Designing a minibinder against a DUF465 protein

A lone phenylalanine stands out among the leucines, valines and charged side chains of a mostly helical site on the DUF465 domain-containing protein of Oecophyllibacter saccharovorans. A 66-residue minibinder meets this site with two helices. Nothing here is tested at the bench: structures and outcomes alike are computed predictions.

Target sequence: MTDEKALRHLASELSTLSKDFNHLRNKALEEHHAERTPQAGAFEVESETLDEAINQLEQIENERKAGPLSAESEKKVTLLHKLVTDMKGKLPVDRK

Starting binder: MSEEERRRYIRERRRYRRKLERLIEIAERILEESGGPDERLEAIIEIGEFMHAVVTAQIEYLERAA

Structure prediction before any mutation:
Amino acid sequence: MTDEKALRHLASELSTLSKDFNHLRNKALEEHHAERTPQAGAFEVESETLDEAINQLEQIENERKAGPLSAESEKKVTLLHKLVTDMKGKLPVDRK
Amino acid sequence: MSEEERRRYIRERRRYRRKLERLIEIAERILEESGGPDERLEAIIEIGEFMHAVVTAQIEYLERAA
Repeated sequence: MTDEKALRHLASELSTLSKDFNHLRNKALEEHHAERTPQAGAFEVESETLDEAINQLEQIENERKAGPLSAESEKKVTLLHKLVTDMKGKLPVDRK
Repeated sequence: MSEEERRRYIRERRRYRRKLERLIEIAERILEESGGPDERLEAIIEIGEFMHAVVTAQIEYLERAA
């Protein structure tokens, strides 16, 4: 059961948590800017994963416009859901 | 962080955010073509929107640091 007050509280907590975590991450990056080379590589891997997801979605859209999705393409949508879920779990990235 | 490094990060984050927008748009179009609910596509859209908000916060933080 959810009411308007509870929803506003949850949204505020999520916003605050996201800002606090990103602030700490960015502050750590600023303090260790000589170590930014590994972080640059992480951005590239992150971007390539997103490119792959976009490419697969474009192929699925094209197939859907031409007719029903094949069984193979239905499996791809399921894999994309898992891939995007994994991307969410890595964002924001904080490796001890 | 140098100003050049900061500007580079902002460009990279804005580029990534544009890709998230594209991912969301394509997933939405597929869902509309399907004519019914699809929990997988709905989750992809929801996750994309969440990530978009996080990256937006990252960009805003970096812009204020300038």

Every swap is in the binder, and each mutant is built on and compared with the best design so far, initially the starting one.

1. Q: V54, on the binder's second helix, rests against target L91. What does V54M do? A: It outperforms the starting design in silico and is kept. Methionine holds L91 and reaches target V93, so a longer hydrophobic chain probably suits this loop. The pose also shifts, bringing binder Y9 onto target A40, binder Y16 onto target F43, and binder E12 near target E44.

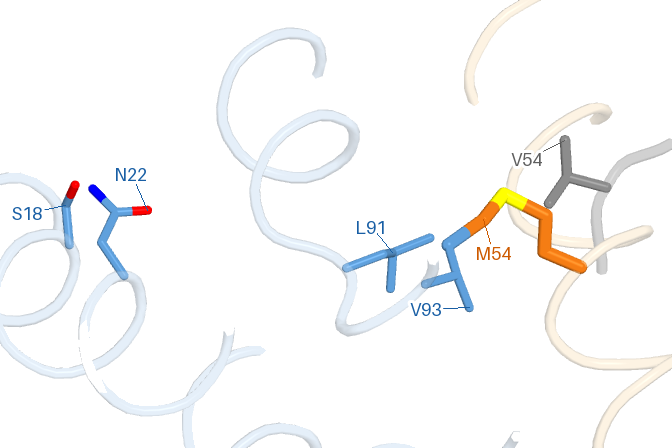
V54M near target L91 and V93, with the old side chain in gray, the new in orange and target residues in blue. These views use one predicted model apiece and draw its polar contacts as dashes; a bond that most other predictions lack is treated as absent in the text.

2. Q: Binder R13, on the first helix, touches target P38 and F43, while Q58, on the second, also touches P38. How does R13Y+Q58L fare? A: It scores far below the best design so far and is dropped. No reliable bound arrangement emerges, leaving no contacts to explain the loss or single out either swap.

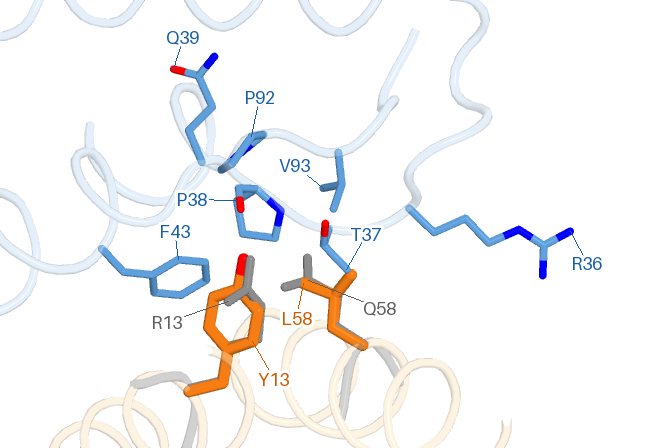
R13Y+Q58L overlaid on the earlier pose, near target P38, Q39 and F43.

3. Q: On the first helix, binder E12 sits near the like charge of target E44; on the second, Y61 leans on target R36. What comes of E12V+Y61R? A: The pair outperforms the best design so far in silico, and both swaps carry forward. V12 settles against target F43, and R61 forms a salt bridge with target D94. Relieved repulsion, hydrophobic contact and charge pairing could each help, but this mutant cannot separate them.

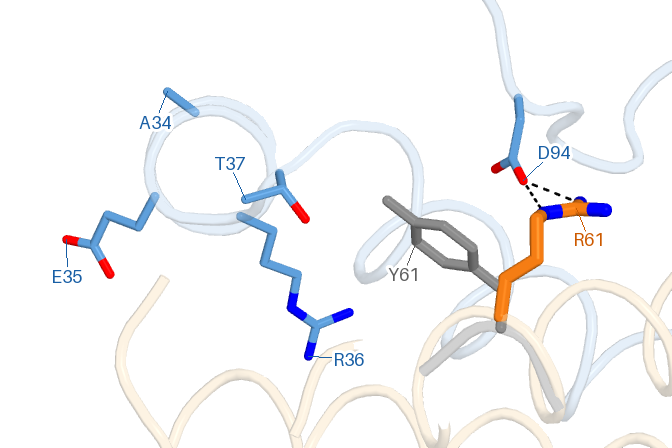
Y61R near target R36 and D94.

4. Q: Binder I26 lies along target L57, E58 and E61 from the first helix. Does I26V make a difference? A: It scores about level, so isoleucine stays. Valine loses E61 but retains L57 and E58, which suggests that the extra reach adds little.

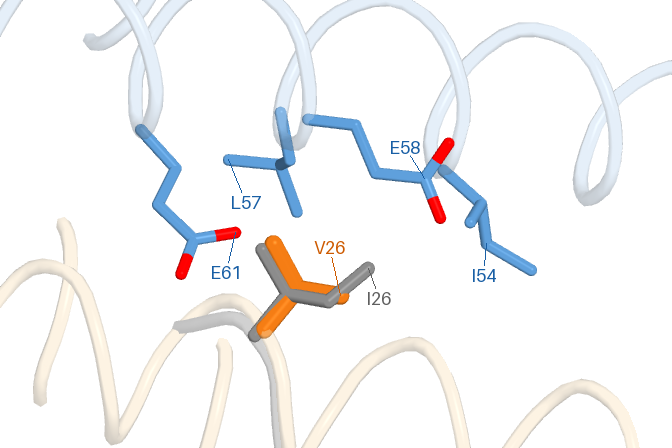
I26V facing target L57, E58 and E61.

5. Q: Binder Y16 nestles among target F43, E46, S47, L50 and L91, and I47, on the second helix, meets target V84, T85 and K88. What about Y16R+I47V? A: This mutant underperforms badly in silico and is discarded. In a shifted pose, R16 hydrogen-bonds to the F43 backbone but packs only against L50, and V47 loses T85. Trading a well-surrounded ring for a charged chain is plausibly costly, though the smaller valine may contribute.

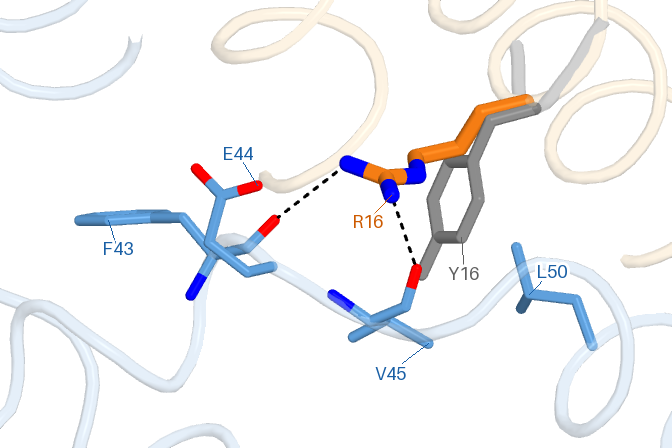
Y16R near target F43 and L50, with the old binder overlaid on the new pose.

6. Q: Binder S34, at the end of the first helix, only grazes target R64. Where does S34V land? A: It scores on a par with the best design so far and is not adopted. Valine does lie against R64, but covering a flexible side chain at the rim probably buys little.

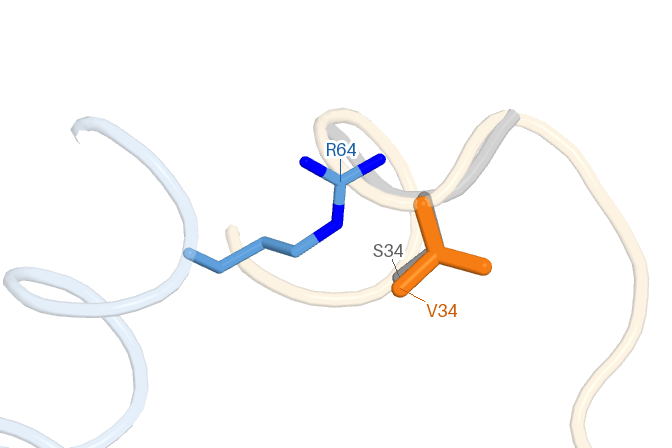
S34V beside target R64.

7. Q: Binder R22, on the first helix, touches target I54 and pairs with E58. R40, early in the second, pairs with target E74, touches V77 and hydrogen-bonds to T78. What happens with R22H+R40H? A: The score hardly moves, and both arginines remain. H22 keeps I54 and hydrogen-bonds to E58; H40 gives up E74, keeps V77 and T78, and hydrogen-bonds to target H81. The new polar contacts may compensate for the salt bridges.

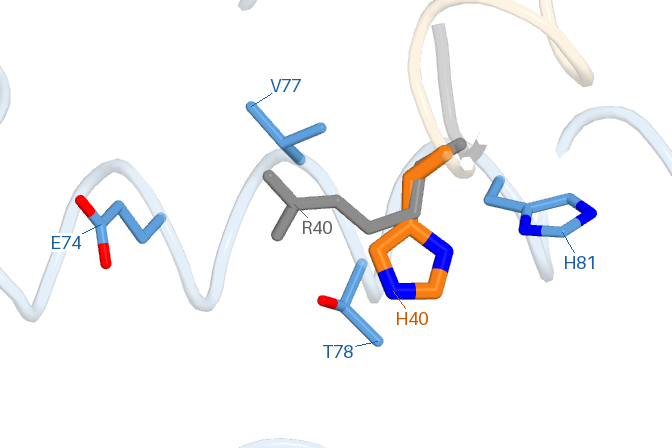
R40H among target E74, V77, T78 and H81.

8. Q: Midway along the first helix, binder L23 sits against target L50, A53, I54 and L57. How does L23Y compare? A: It scores below the best design so far, so leucine stays. Tyrosine keeps those neighbors and adds target V84, so the contacts alone do not explain the decline. A bulky ring with a polar tip may fit this hydrophobic patch poorly.

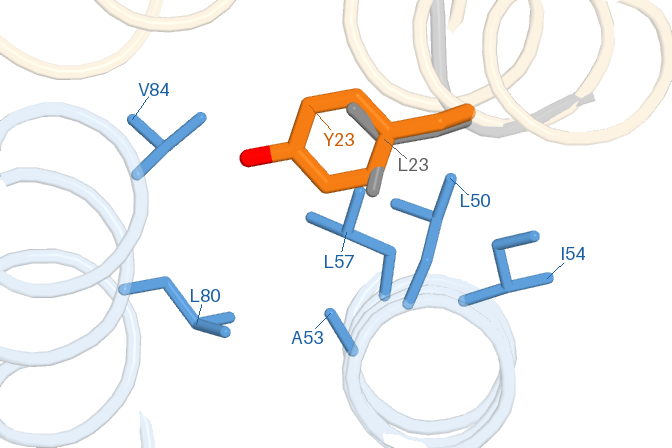
L23Y among target L50, A53, I54, L57 and V84.

9. Q: Binder R29, on the first helix, lies against target E61 and forms a salt bridge with it. What is the effect of R29K? A: There is no clear change in silico, and arginine is retained. Lysine still touches E61 without the bridge, suggesting that this pairing contributes little.

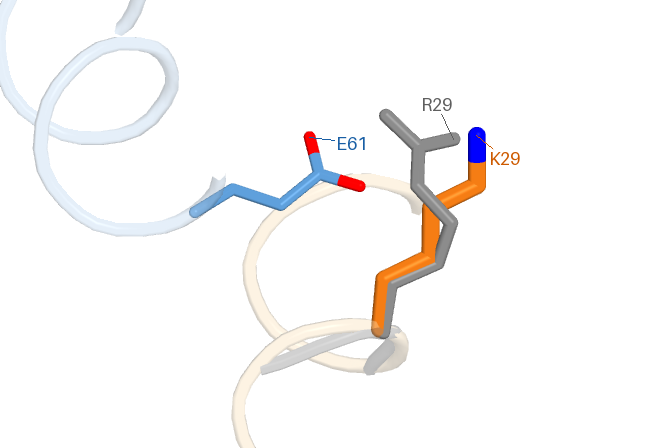
R29K beside target E61, with the old binder overlaid on the new pose.

10. Q: Binder R13 now hydrogen-bonds to target Q39 and touches F43, while I44, on the second helix, fits against target L80, H81 and V84. What does R13V+I44K give? A: It scores far below the best design so far and is set aside. The binder takes a different pose, with V13 merely brushing target V45 and K44 brushing target D86. A charge in the largely hydrophobic seat of I44 is a likely cause. However, both mutants that replace R13 fare badly, so that swap may matter too.

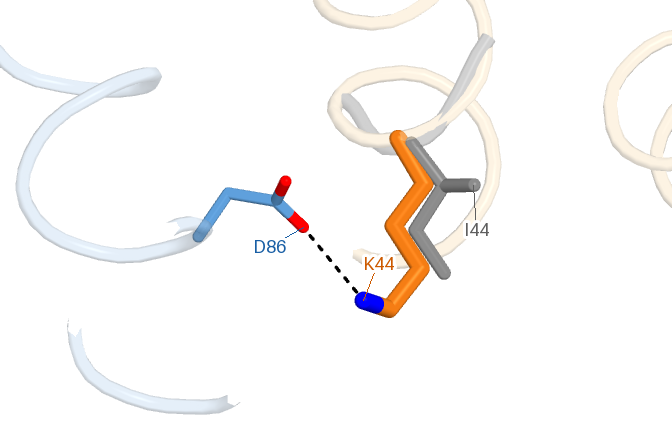
I44K near target D86, with the old binder overlaid on the new pose.

11. Q: Binder R61 forms a salt bridge with target D94. What follows from R61K? A: The two designs score about alike, so R61 stays. Lysine keeps the positive charge but scarcely reaches D94, which hints that the bridge itself is not the main source of the gain from E12V+Y61R.

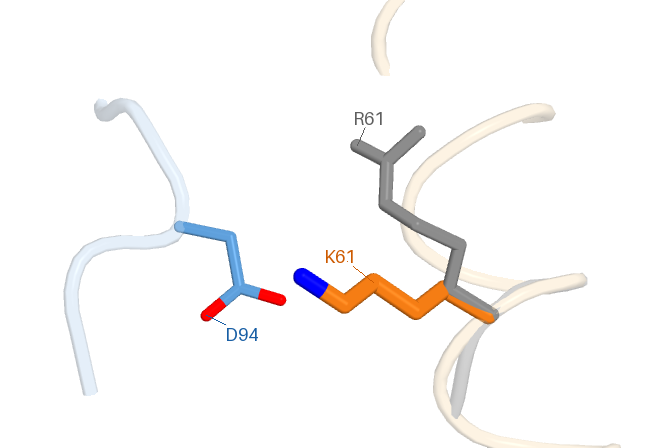
R61K near target D94, with the old binder overlaid on the new pose.

12. Q: Binder L23 covers target L50, A53, I54 and L57, and I26 covers target L57, E58 and E61. How does L23Y+I26K do? A: It underperforms by a wide margin in silico and is abandoned. No pose can be trusted here. Since L23Y alone loses less, lysine probably adds to the damage, perhaps by putting a charge against L57, though I26K is not tried alone.

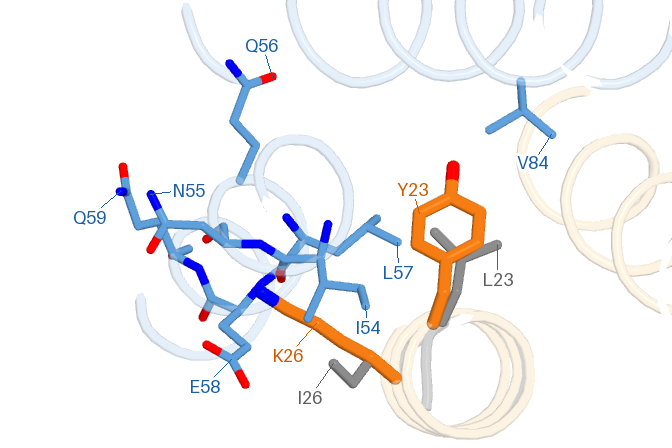
L23Y+I26K overlaid on the earlier pose, near target I54, L57, E58 and V84.

13. Q: Binder R40 engages target E74, V77 and T78. What if R40D reverses its charge? A: The mutant scores roughly even with the best design so far and is not kept. Aspartate loses E74, still touches V77, and hydrogen-bonds to target T78 and H81. Positive charge appears optional here.

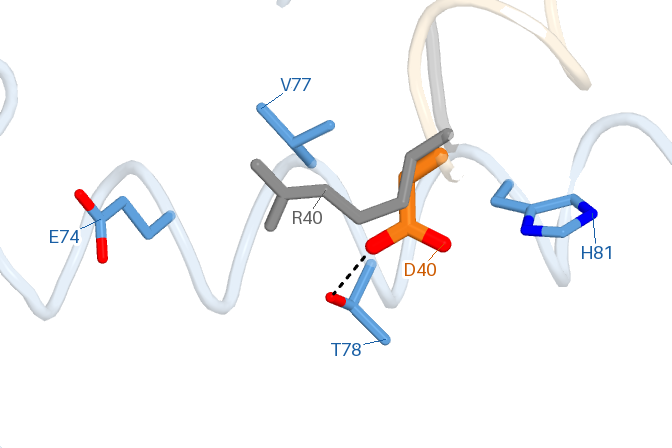
R40D among target E74, V77, T78 and H81.

14. Q: Binder R22 spans target I54 and E58. How does R22Y turn out? A: It neither outperforms nor underperforms in silico, leaving R22 in place. Tyrosine lies against both residues and hydrogen-bonds to E58, apparently an adequate substitute for the salt bridge.

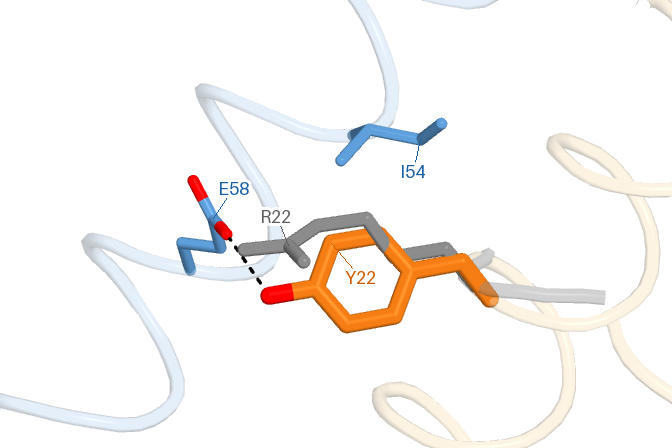
R22Y beside target I54 and E58.

15. Q: Binder R40 reaches target E74, V77 and T78. What does the neutral swap R40N bring? A: The score is essentially unchanged, and arginine stays. Like histidine and aspartate, asparagine loses E74, keeps V77 and hydrogen-bonds to target T78 and H81. Quite different polar side chains seem able to serve this spot.

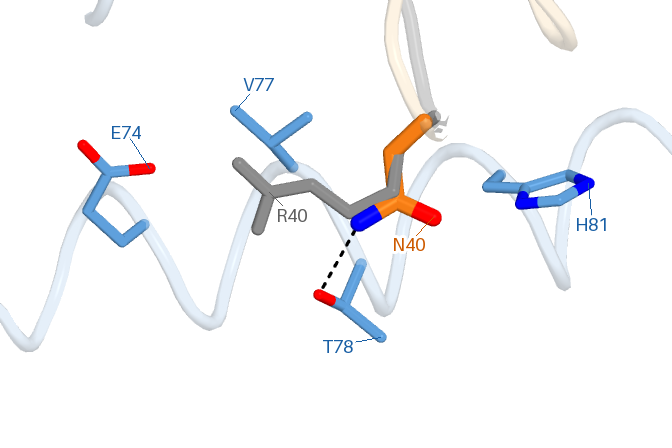
R40N among target E74, V77, T78 and H81.

16. Q: Binder R22 touches target I54 and pairs with E58. Does R22K alter the picture? A: It roughly ties with the best design so far and is not carried forward. Lysine reproduces both interactions, which probably explains the even result.

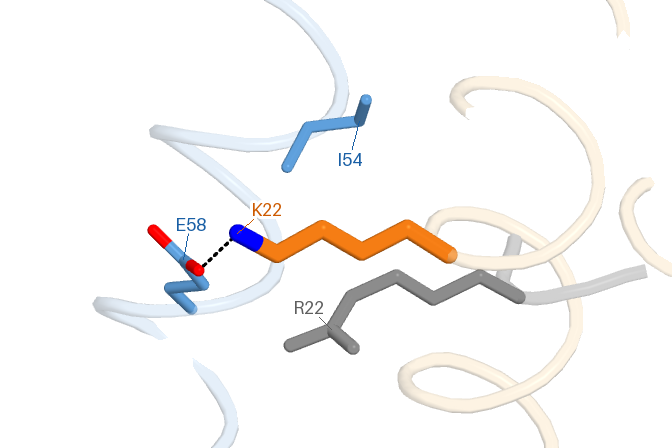
R22K beside target I54 and E58.

17. Q: Binder Y16 is surrounded by target F43, E46, S47, L50 and L91. What happens when Y16F removes its hydroxyl? A: It scores above the best design so far and is kept. Phenylalanine holds all those neighbors and adds target M87. The hydroxyl had no hydrogen bond to the target, so removing it probably spares the cost of burying a polar group and lets the ring settle more snugly.

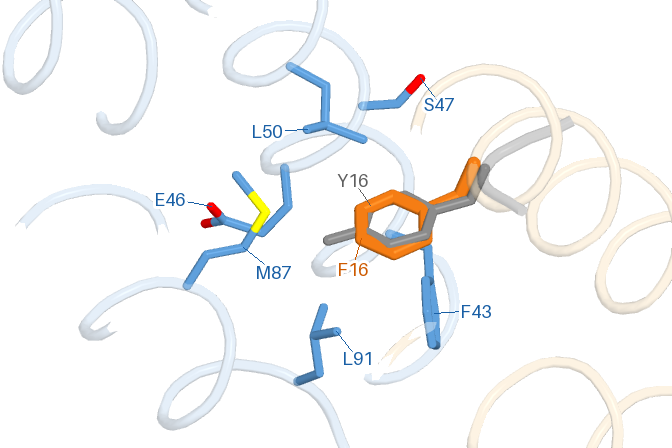
Y16F among target F43, E46, S47, L50, M87 and L91.

The overall best design carries E12V+Y16F+V54M+Y61R. It scores far above the starting design, and its interface is predicted with confidence.

Final binder: MSEEERRRYIRVRRRFRRKLERLIEIAERILEESGGPDERLEAIIEIGEFMHAMVTAQIERLERAA

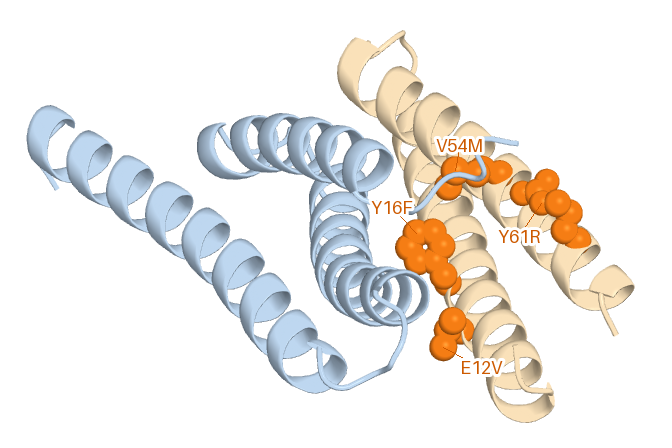
The whole final complex, with the target in pale blue, the binder in pale orange and side chains that differ from the start as orange spheres.

What does this target want? The predictions favor well-fitted hydrophobic side chains from both binder helices. At binder position 16, they favor phenylalanine among target F43, L50, M87 and L91; at 23, leucine over tyrosine; at 26, isoleucine or valine against target L57; and at 54, methionine against target L91. Binder I44 and I47 cover the patch around target V84 and look worth keeping, as does R13 beside target F43, though all three are changed only in paired swaps. Valine at 12 and arginine at 61 are favored as a pair.

The rim is more forgiving in these predictions. Binder positions 22 and 40 accept varied polar side chains, 29 and 61 accept arginine or lysine, and 34 accepts serine or valine, with no single salt bridge tested proving essential. The predictions argue against extra bulk at 23 and, less firmly, against charges at 16, 26 and 44 or a negative charge beside target E44.